# Designing a nanobody against Sphingomonas MraZ

The nanobody (VHH) covers a patch of the Sphingomonas MraZ protein made of an exposed loop, a hydrophobic surface beside it, and a rim of arginines and aspartates. All structures and binding outcomes here are computed, and only experiments could confirm them.

Target sequence, possibly one domain of the protein: MSNRDLFHGFSLQSVDDKGRVAIPADLRETLDGNSPAKQVLIARHPTLPCLVCYDAGWAQELNERLNNLARIAKAAGQVFDESAERRAMRAEKATYDANGRFVIPGFEKDRASIKRWAFFVGDGDTFQIWAPDVLVASDHDDEDLKERCRYYAAAKKVAL

Starting nanobody: QVQLVESGGGLAKPGGSLRLSCVATGTIYKNNAMGWYRQAPGKDRELVAEIFVGGLTFYADSVKGRFTISRDDAKNAVYLQMSDLKSEDTAVYYCNIVDQEGYSPFRGISDYWGQGTRVTVSS

Predicted starting complex, target first:
């Protein structure tokens, strides 16, 4: 049984020349509450051009969840192939400082096309990081998220 | 069942061109990502290029400016146009489609791979 906080909130943050960005306070509070390490795990979304971020505690729970599904499938005489999910769990670790700043791993930053701005989205067990122009231009079905992204970009006078 | 069939590999000279094709049989969801990976003898499989629904692309540094990925959603196909080929491009090339029944990063994922098509670049 897990007593975990969930990730909530939306924020647009600037990325410096070294690829450093601050984790928004609400998301950082959740990371700190779910794990004693000042670490964030950073993976790529399997089909969307964004990053998926989480704490080490969630990584452990997800691994246990996959193991349980495999047990259920075996009991039903079925093969459960979790290889795609385990590939999606592949993540780089980054340490964030007392102000919540970390360096986005260069490969992941490039694959997500994150440049000067990063849009953070709390999504329950994980949070996402998007390049705001990529999110708005994408075929993602979540029009509410795109509208929120446009709002935060306009508030900071960021052209999309 | 979805199956991926690659074609277009073969022998090329340095500076030459090849066009790889990959066609998926069966039905895939509208939410997917397509890509090309390669594996040279004695090396790990590496990402070459990928393309998302909507056309956003990513290229490995080693192929930027020389390779172009594209997709044809009506045919469930992904292509890799390879130009200015070099000996280090010699590898077996695999197409990949990651298909997803939703947007949850850890659920509803199907990961399809082709059998591979060999590309050899030598003088």
């Amino acid at each position: 049984m897990s007593n975990r906080d969930l990730f909530h909130g939306f924020s647009l943050q600037s990325v410096d020349d070294k690829g450093r960005v601050a984790i928004p306070a609400d998301l950082r509070e959740t990371l700190d509450g779910n794990s004693p390490a000042k670490q964030v795990l950073i993976a790529r979304h399997p089909t969307l051009p964004c990053l998926v971020c989480y704490d080490a505690g969630w990584a452990q729970e997800l691994n246990e969840r996959l193991n349980n599904l495999a047990r259920i499938a075996k009991a039903a005489g079925q093969v459960f192939d979790e290889s795609a999910e385990r590939r999606a769990m592949r993540a780089e670790k980054a340490t964030y400082d007392a102000n919540g700043r970390f360096v986005i791993p260069g490969f992941e930053k490039d694959r997500a096309s994150i440049k000067r701005w990063a849009f953070f989205v709390g999504d329950g067990d994980t949070f996402q990081i998007w390049a705001p122009d990529v999110l708005v231009a994408s075929d993602h079905d979540d029009e509410d998220l795109k509208e929120r992204c446009r709002y935060y970009a306009a508030a900071k006078k960021v052209a999309l | 069942q979805v199956q991926l069939v690659e074609s277009g590999g073969g022998l090329a000279k340095p500076g030459g061109s090849l066009r790889l094709s990959c066609v998926a049989t069966g039905t895939i969801y509208k939410n997917n990502a397509m890509g090309w990976y390669r594996q040279a003898p004695g090396k790990d499989r590496e990402l070459v290029a990928e393309i998302f629904v909507g056309g956003l692309t990513f290229y490995a540094d080693s192929v930027k400016g020389r390779f172009t990925i594209s997709r044809d959603d009506a045919k469930n196909a992904v292509y890799l146009q390879m130009s200015d080929l070099k000996s280090e491009d010699t590898a077996v090339y695999y197409c990949n489609i990651v298909d997803q029944e939703g947007y949850s990063p850890f659920r509803g994922i199907s990961d399809y791979w082709g059998q591979g098509t060999r590309v050899t670049v030598s003088s």

Numbering runs sequentially along each chain and follows no antibody scheme. Mutations are always in the nanobody, and each mutant is built on the best design so far and compared with it.

## 1. K30H+A33Q+F52D

In CDR1, K30 forms a salt bridge with target D141, and A33 grazes target P46 and T47. F52 in CDR2 packs against target T47, L48 and P49.

By the model, this mutant is far less likely to bind, and it is dropped. It has no reliable pose. Burying a carboxylate where an aromatic ring covered the loop is a plausible cause, though the other mutations may contribute.

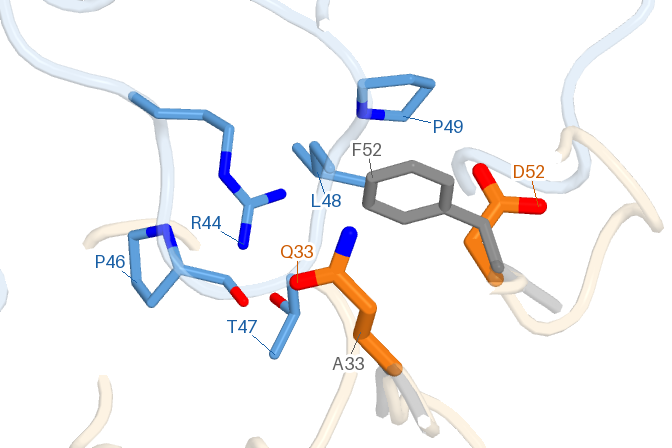
F52D and A33Q overlaid on the earlier pose near target R44 and P46 to P49, with old side chains gray, new ones orange and target residues blue. These views use one predicted model apiece and draw its polar contacts as dashes; the text counts only contacts that most of the models share.

## 2. A33V

The methyl group of A33 in CDR1 only just reaches target P46 and T47.

The model rates the mutant more likely to bind, so A33V is carried forward. V33 packs on target T47, while the nanobody's V98 loses its contact there. The branched side chain probably fills the space beside the loop better.

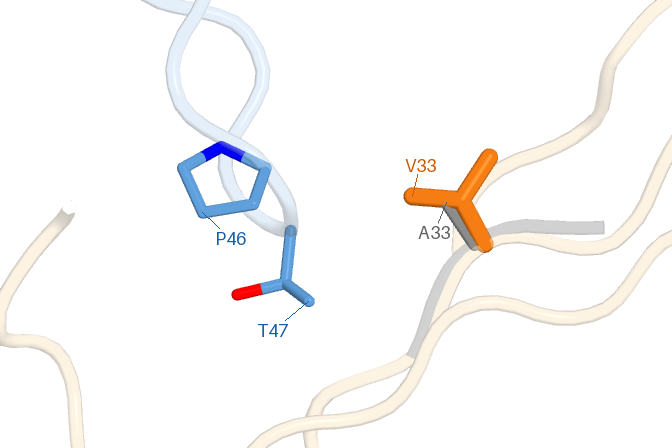
A33V beside target P46 and T47.

## 3. F58L+V98A+P105V

F58 in CDR2 lies against target D110 and R111. In CDR3, V98 rests on target P46 and P105 on target V52.

Binding becomes much less likely in the model, and the mutations are discarded. No convincing pose emerges. Shrinking two side chains while freeing the proline's backbone may cost both packing and loop shape.

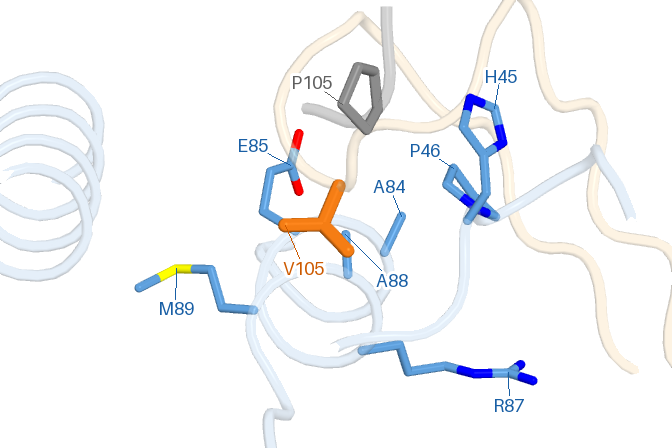
P105V overlaid on the earlier pose, with target H45, P46, A84, E85 and R87 to M89.

## 4. N32S+D99P+D111E

N32 in CDR1 and D99 in CDR3 each brush target T47. D111 in CDR3 makes a salt bridge with target R87.

The mutant is predicted to be far less likely to bind and is set aside. The model cannot place it with confidence. Glutamate preserves the charge, so suspicion falls more on proline distorting the base of CDR3, or on the loss of N32.

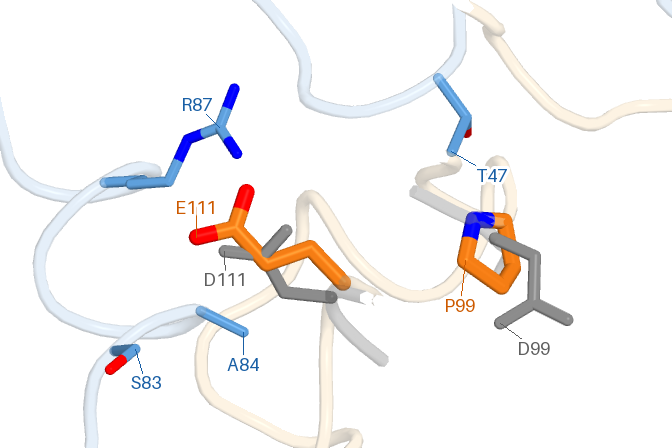
D111E and D99P overlaid on the earlier pose, near target T47, A84 and R87.

## 5. F52L+L56Q+P105D

In CDR2, F52 covers target T47, L48 and P49, and L56 also touches P49. P105 in CDR3 sits on target V52.

This combination is less likely to bind, by the model, and is not kept. L52 no longer packs on target T47, while Q56 still meets P49. D105 keeps the V52 contact and hydrogen-bonds to target T126, but lies near target D123. Charge repulsion and thinner coverage of the loop may outweigh the new bond.

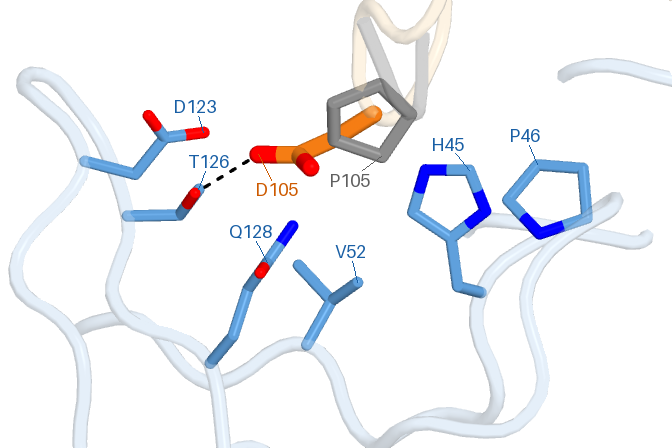
P105D among target residues including V52, D123 and T126.

## 6. S104R+P105R+I109L

All three positions are in CDR3. S104 has no lasting target contact, P105 packs on target V52, and I109 on target P46 and A84.

The model finds this mutant much less likely to bind, so it goes no further. Its pose is uncertain. Two long cationic side chains may fit poorly on a hydrophobic surface bordered by target arginines.

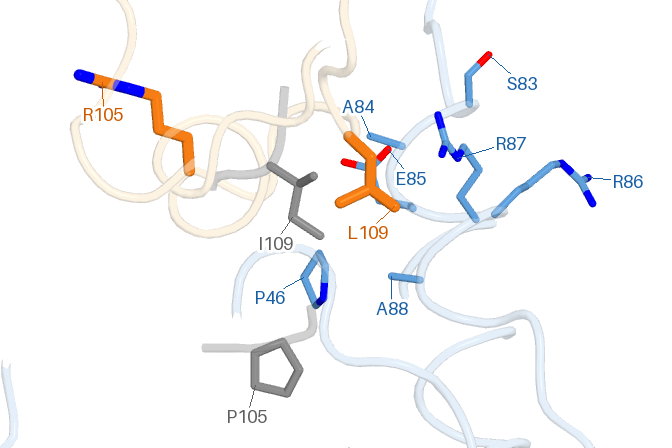
P105R and I109L overlaid on the earlier pose, with target P46 and S83 to A88.

## 7. V53S+Q100N+F106I

V53 in CDR2 leans on target D139. In CDR3, Q100 hydrogen-bonds to target T47, and F106 fills a hollow lined by target V52, Y54, L62, A88 and M89.

The modelled chance of binding stays about the same, and the mutant is not adopted. S53 hydrogen-bonds to target D139, N100 scarcely reaches T47, and I106 packs only on L62. The nanobody's framework L47 now meets target R111, and its F52 meets target R44. Gains in and near CDR2 may offset losses in CDR3.

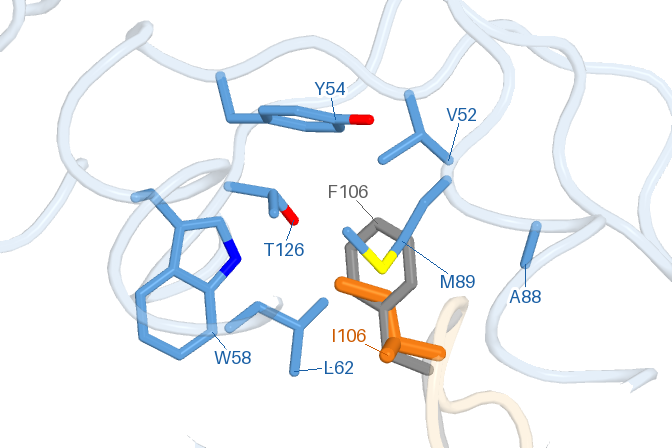
F106I with target residues including V52, Y54, L62, A88 and M89.

## 8. N31Y+R107K+I109Y

N31 in CDR1 lightly touches target T47. In CDR3, R107 sits near the like-charged target R65, and I109 packs between target P46 and A84.

Predicted binding is far less likely, and none of the mutations is retained. No dependable pose is found. Either tyrosine could crowd the target loop, and lysine leaves the repulsive charge in place.

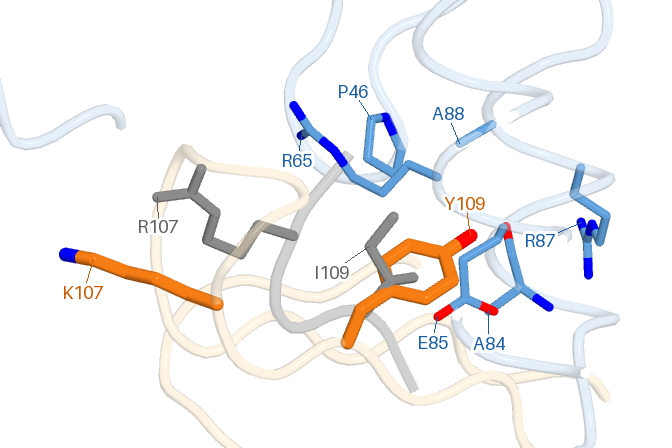
I109Y and R107K overlaid on the earlier pose, near target P46, R65 and A84.

## 9. V53G+Q100N+F106I

V53 in CDR2 contacts target D139. In CDR3, Q100 bonds to target T47 and F106 occupies the hydrophobic hollow.

By the model, the mutant is about as likely to bind as the best design so far, which stays. G53 and N100 hardly touch their partners, and I106 again packs only on target L62. With no serine hydrogen bond to compensate this time, the contacts do not explain why the losses cost so little.

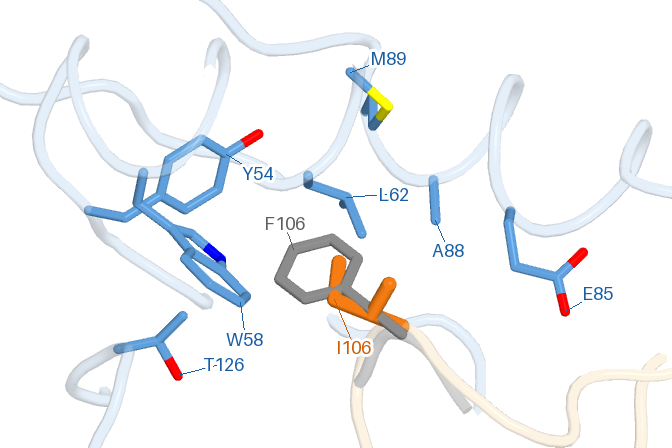
F106I with target residues including Y54, L62, A88 and M89.

## 10. V53S+L56N+D111E

In CDR2, V53 packs on target D139 and L56 on target P49. D111 in CDR3 pairs with target R87.

The mutant is more likely to bind, according to the model, and becomes the best design so far. S53 hydrogen-bonds to target D139, N56 stays on P49, and E111 keeps the salt bridge. The nanobody's F52 also gains contact with target R44. A hydroxyl should suit an aspartate better than valine does, but the gain belongs to the three mutations together.

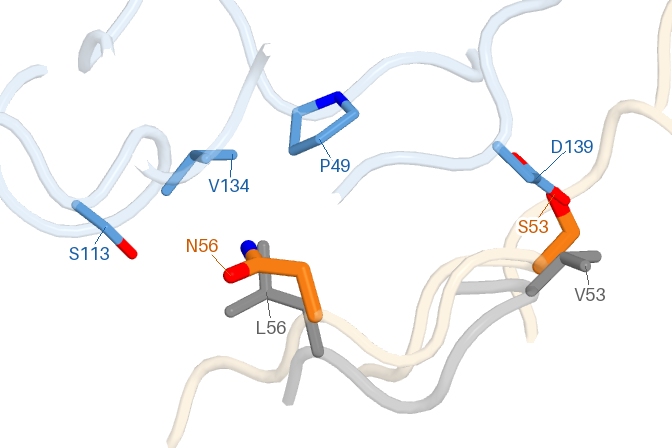
L56N and V53S with target P49, S113, V134 and D139.

## 11. E101P

E101 in CDR3 makes no consistent contact with the target.

The predicted likelihood of binding is essentially unchanged, and the mutation is left out. P101 stays clear of the target too. The loop apparently accepts proline here and does not need the charge.

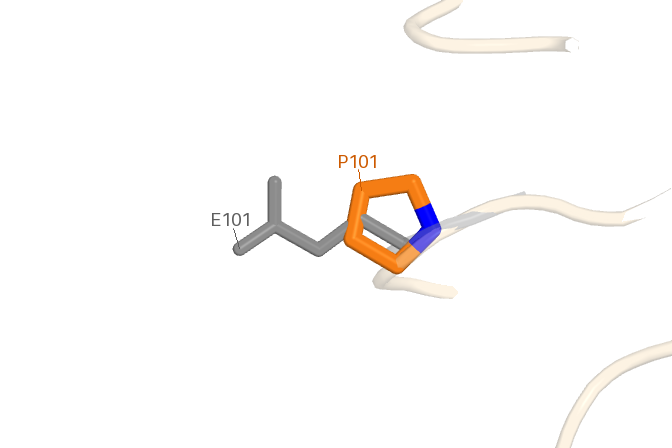
E101P, with no target residue close enough to draw.

## 12. N56I

N56 in CDR2 rests on target P49.

The model makes binding neither more nor less likely, so N56 remains. I56 adds packing on target V134 and S138, but the nanobody's F52 loses target R44 and its F58 loses target F107. The exchange seems to be roughly even.

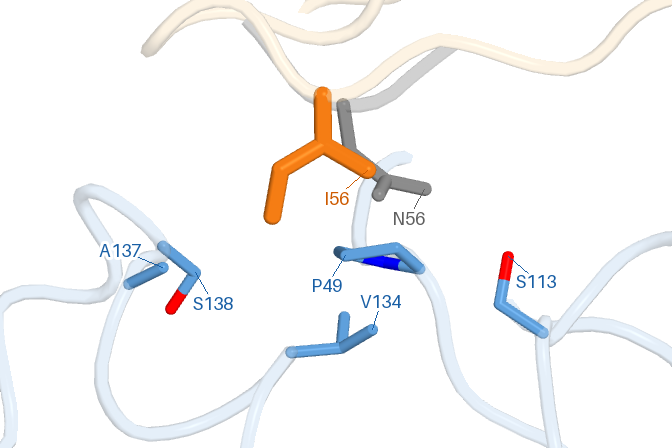
N56I with target P49, S113, V134, A137 and S138.

## 13. Y103A

Y103 in CDR3 packs on target L48, H140 and D141, and its backbone hydrogen-bonds to target H45.

This mutant is about equally likely to bind in the model and is not taken forward. A103 retains only the backbone bond. The ring evidently contributes less than its contacts suggest.

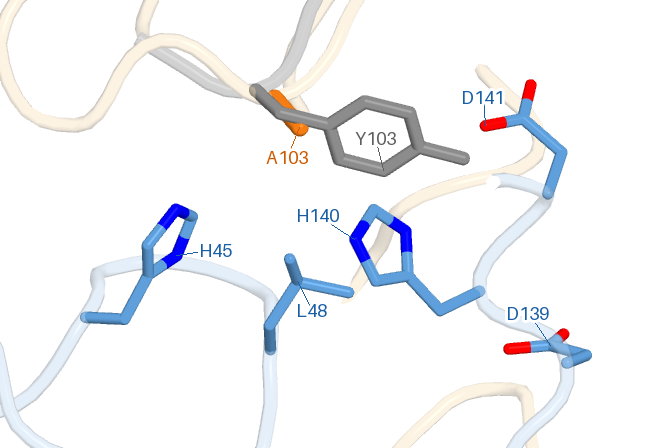
Y103A with target H45, L48 and D139 to D141.

## 14. E50P+V98L+F106Y

E50 in CDR2 forms salt bridges with target R44 and R111. In CDR3, V98 skims target P46 and T47, and F106 sits in the hollow.

By the model, binding is far less likely, and the mutant is rejected. The nanobody docks differently, with P50 on target I72, L98 on L69, and Y106 on H45, P46 and A88. Losing the salt bridges and putting proline in a strand may dislodge it, although the two larger side chains could share the blame.

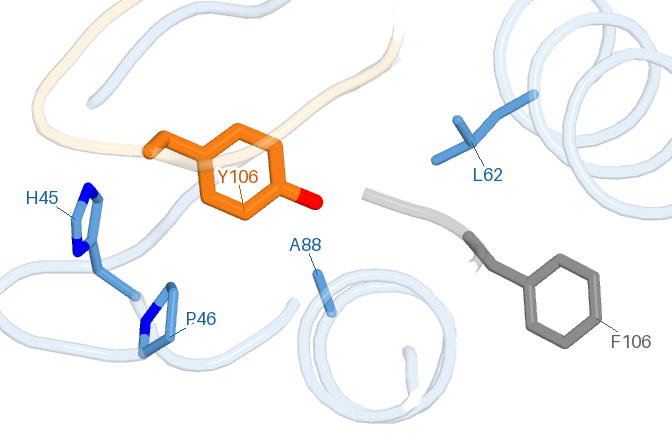
F106Y with the old binder overlaid on the new pose, near target H45, P46, L62 and A88.

## 15. N56Q

N56 in CDR2 packs against target P49.

The model sees little difference in the chance of binding, and asparagine stays. Q56 keeps that contact, reaches target V134 and hydrogen-bonds to target S113. This edge position appears permissive, which suggests that glutamine here was not the problem in mutant 5.

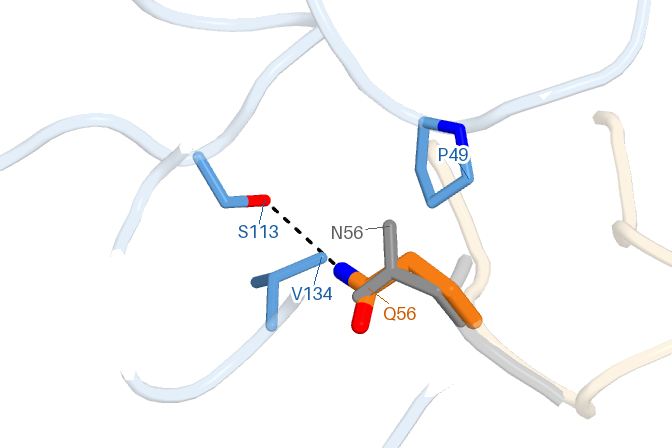
N56Q with target P49, S113 and V134.

## 16. F52Y

F52 in CDR2 lies across target R44, T47, L48 and P49.

Binding is predicted to be about as likely as before, so F52 is kept. Y52 preserves the loop packing and hydrogen-bonds to target R44. The shared aromatic ring probably does the useful work.

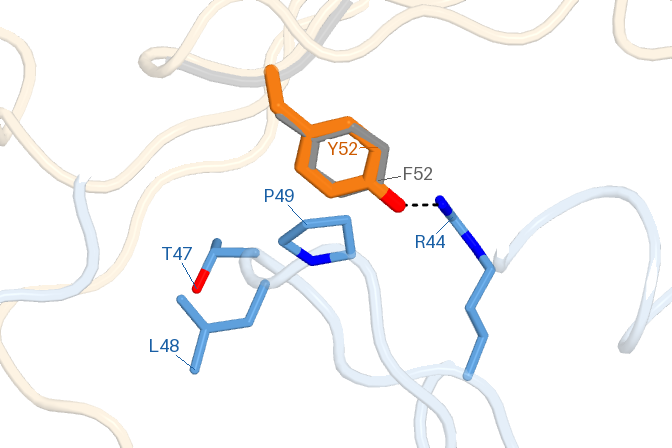
F52Y with target R44, T47, L48 and P49.

## 17. E50R

E50 in CDR2 pairs with both R44 and R111 of the target.

The mutant is far less likely to bind, by the model, and is abandoned. It finds no credible pose. Reversing the charge presumably turns attraction into repulsion, and this single mutation is enough to upset the predicted interface.

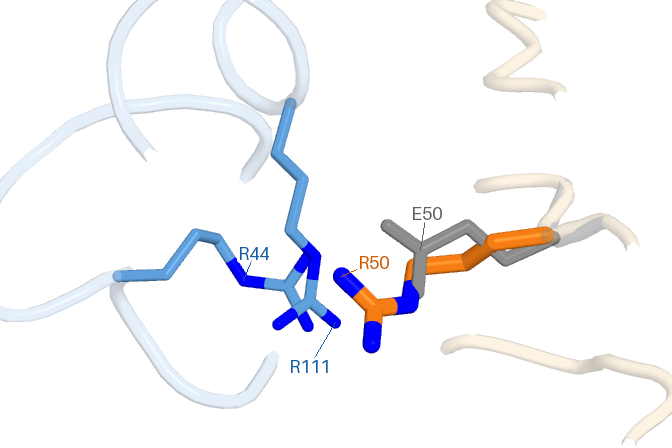
E50R overlaid on the earlier pose, with target R44 and R111.

## 18. D99S+E101P+G108D

Within CDR3, D99 grazes target T47, E101 has no regular target contact, and G108 just brushes target E85.

The model judges the mutant more likely to bind, and all three mutations are kept. S99 and D108 make the same faint contacts, and P101 has no steady one, so contacts do not account for the gain. A change in loop shape or rigidity is possible. E101P alone made little difference, which points to the other mutations or to the combination.

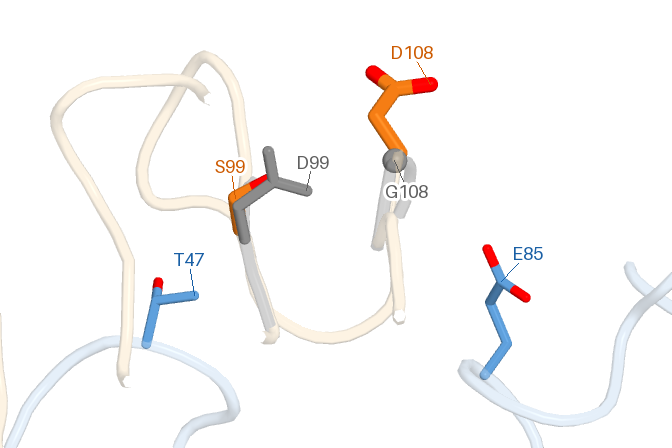
G108D and D99S with target T47 and E85.

## The best design

The best design overall is mutant 18, which carries A33V+V53S+L56N+D99S+E101P+G108D+D111E. By the model, it is far more likely to bind than the starting nanobody, and its interface is predicted with confidence.

Final sequence: QVQLVESGGGLAKPGGSLRLSCVATGTIYKNNVMGWYRQAPGKDRELVAEIFSGGNTFYADSVKGRFTISRDDAKNAVYLQMSDLKSEDTAVYYCNIVSQPGYSPFRDISEYWGQGTRVTVSS

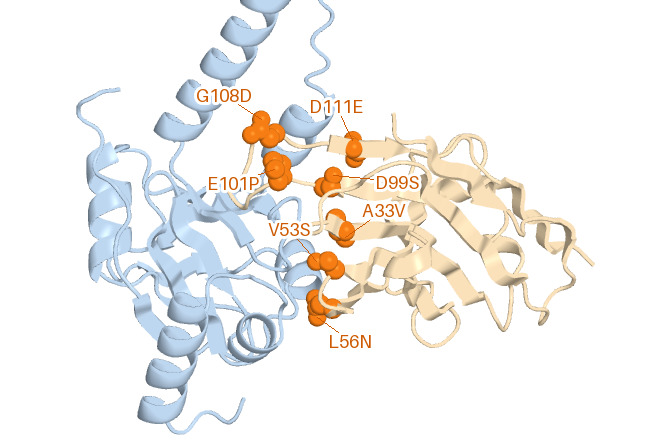
The final complex, with the target pale blue, the nanobody pale orange and the side chains that differ from the start as orange spheres.

## What the MraZ surface wants

The predictions favor an acidic residue at nanobody position 50, facing target R44 and R111. Around the target loop from P46 to P49, they favor an aromatic ring at 52 and valine over alanine at 33. Serine at 53 facing target D139 and an acid at 111 facing target R87 also suit the surface, though neither is tested alone.

Nanobody F58, P105 and I109 provide further packing. Every mutant that changes them fares worse in the model, always with other mutations present. Position 106 accepts isoleucine as well as phenylalanine in the combinations tried, while 56, 101 and the side chain at 103 are tolerant.

The clearest thing to avoid is a positive charge at 50. With less certainty, the predictions also disfavor charged residues at 52 or 105, tyrosine at 31 or 109, and proline at 50 or 99. Extra contacts at the edge of the site do not by themselves improve predicted binding.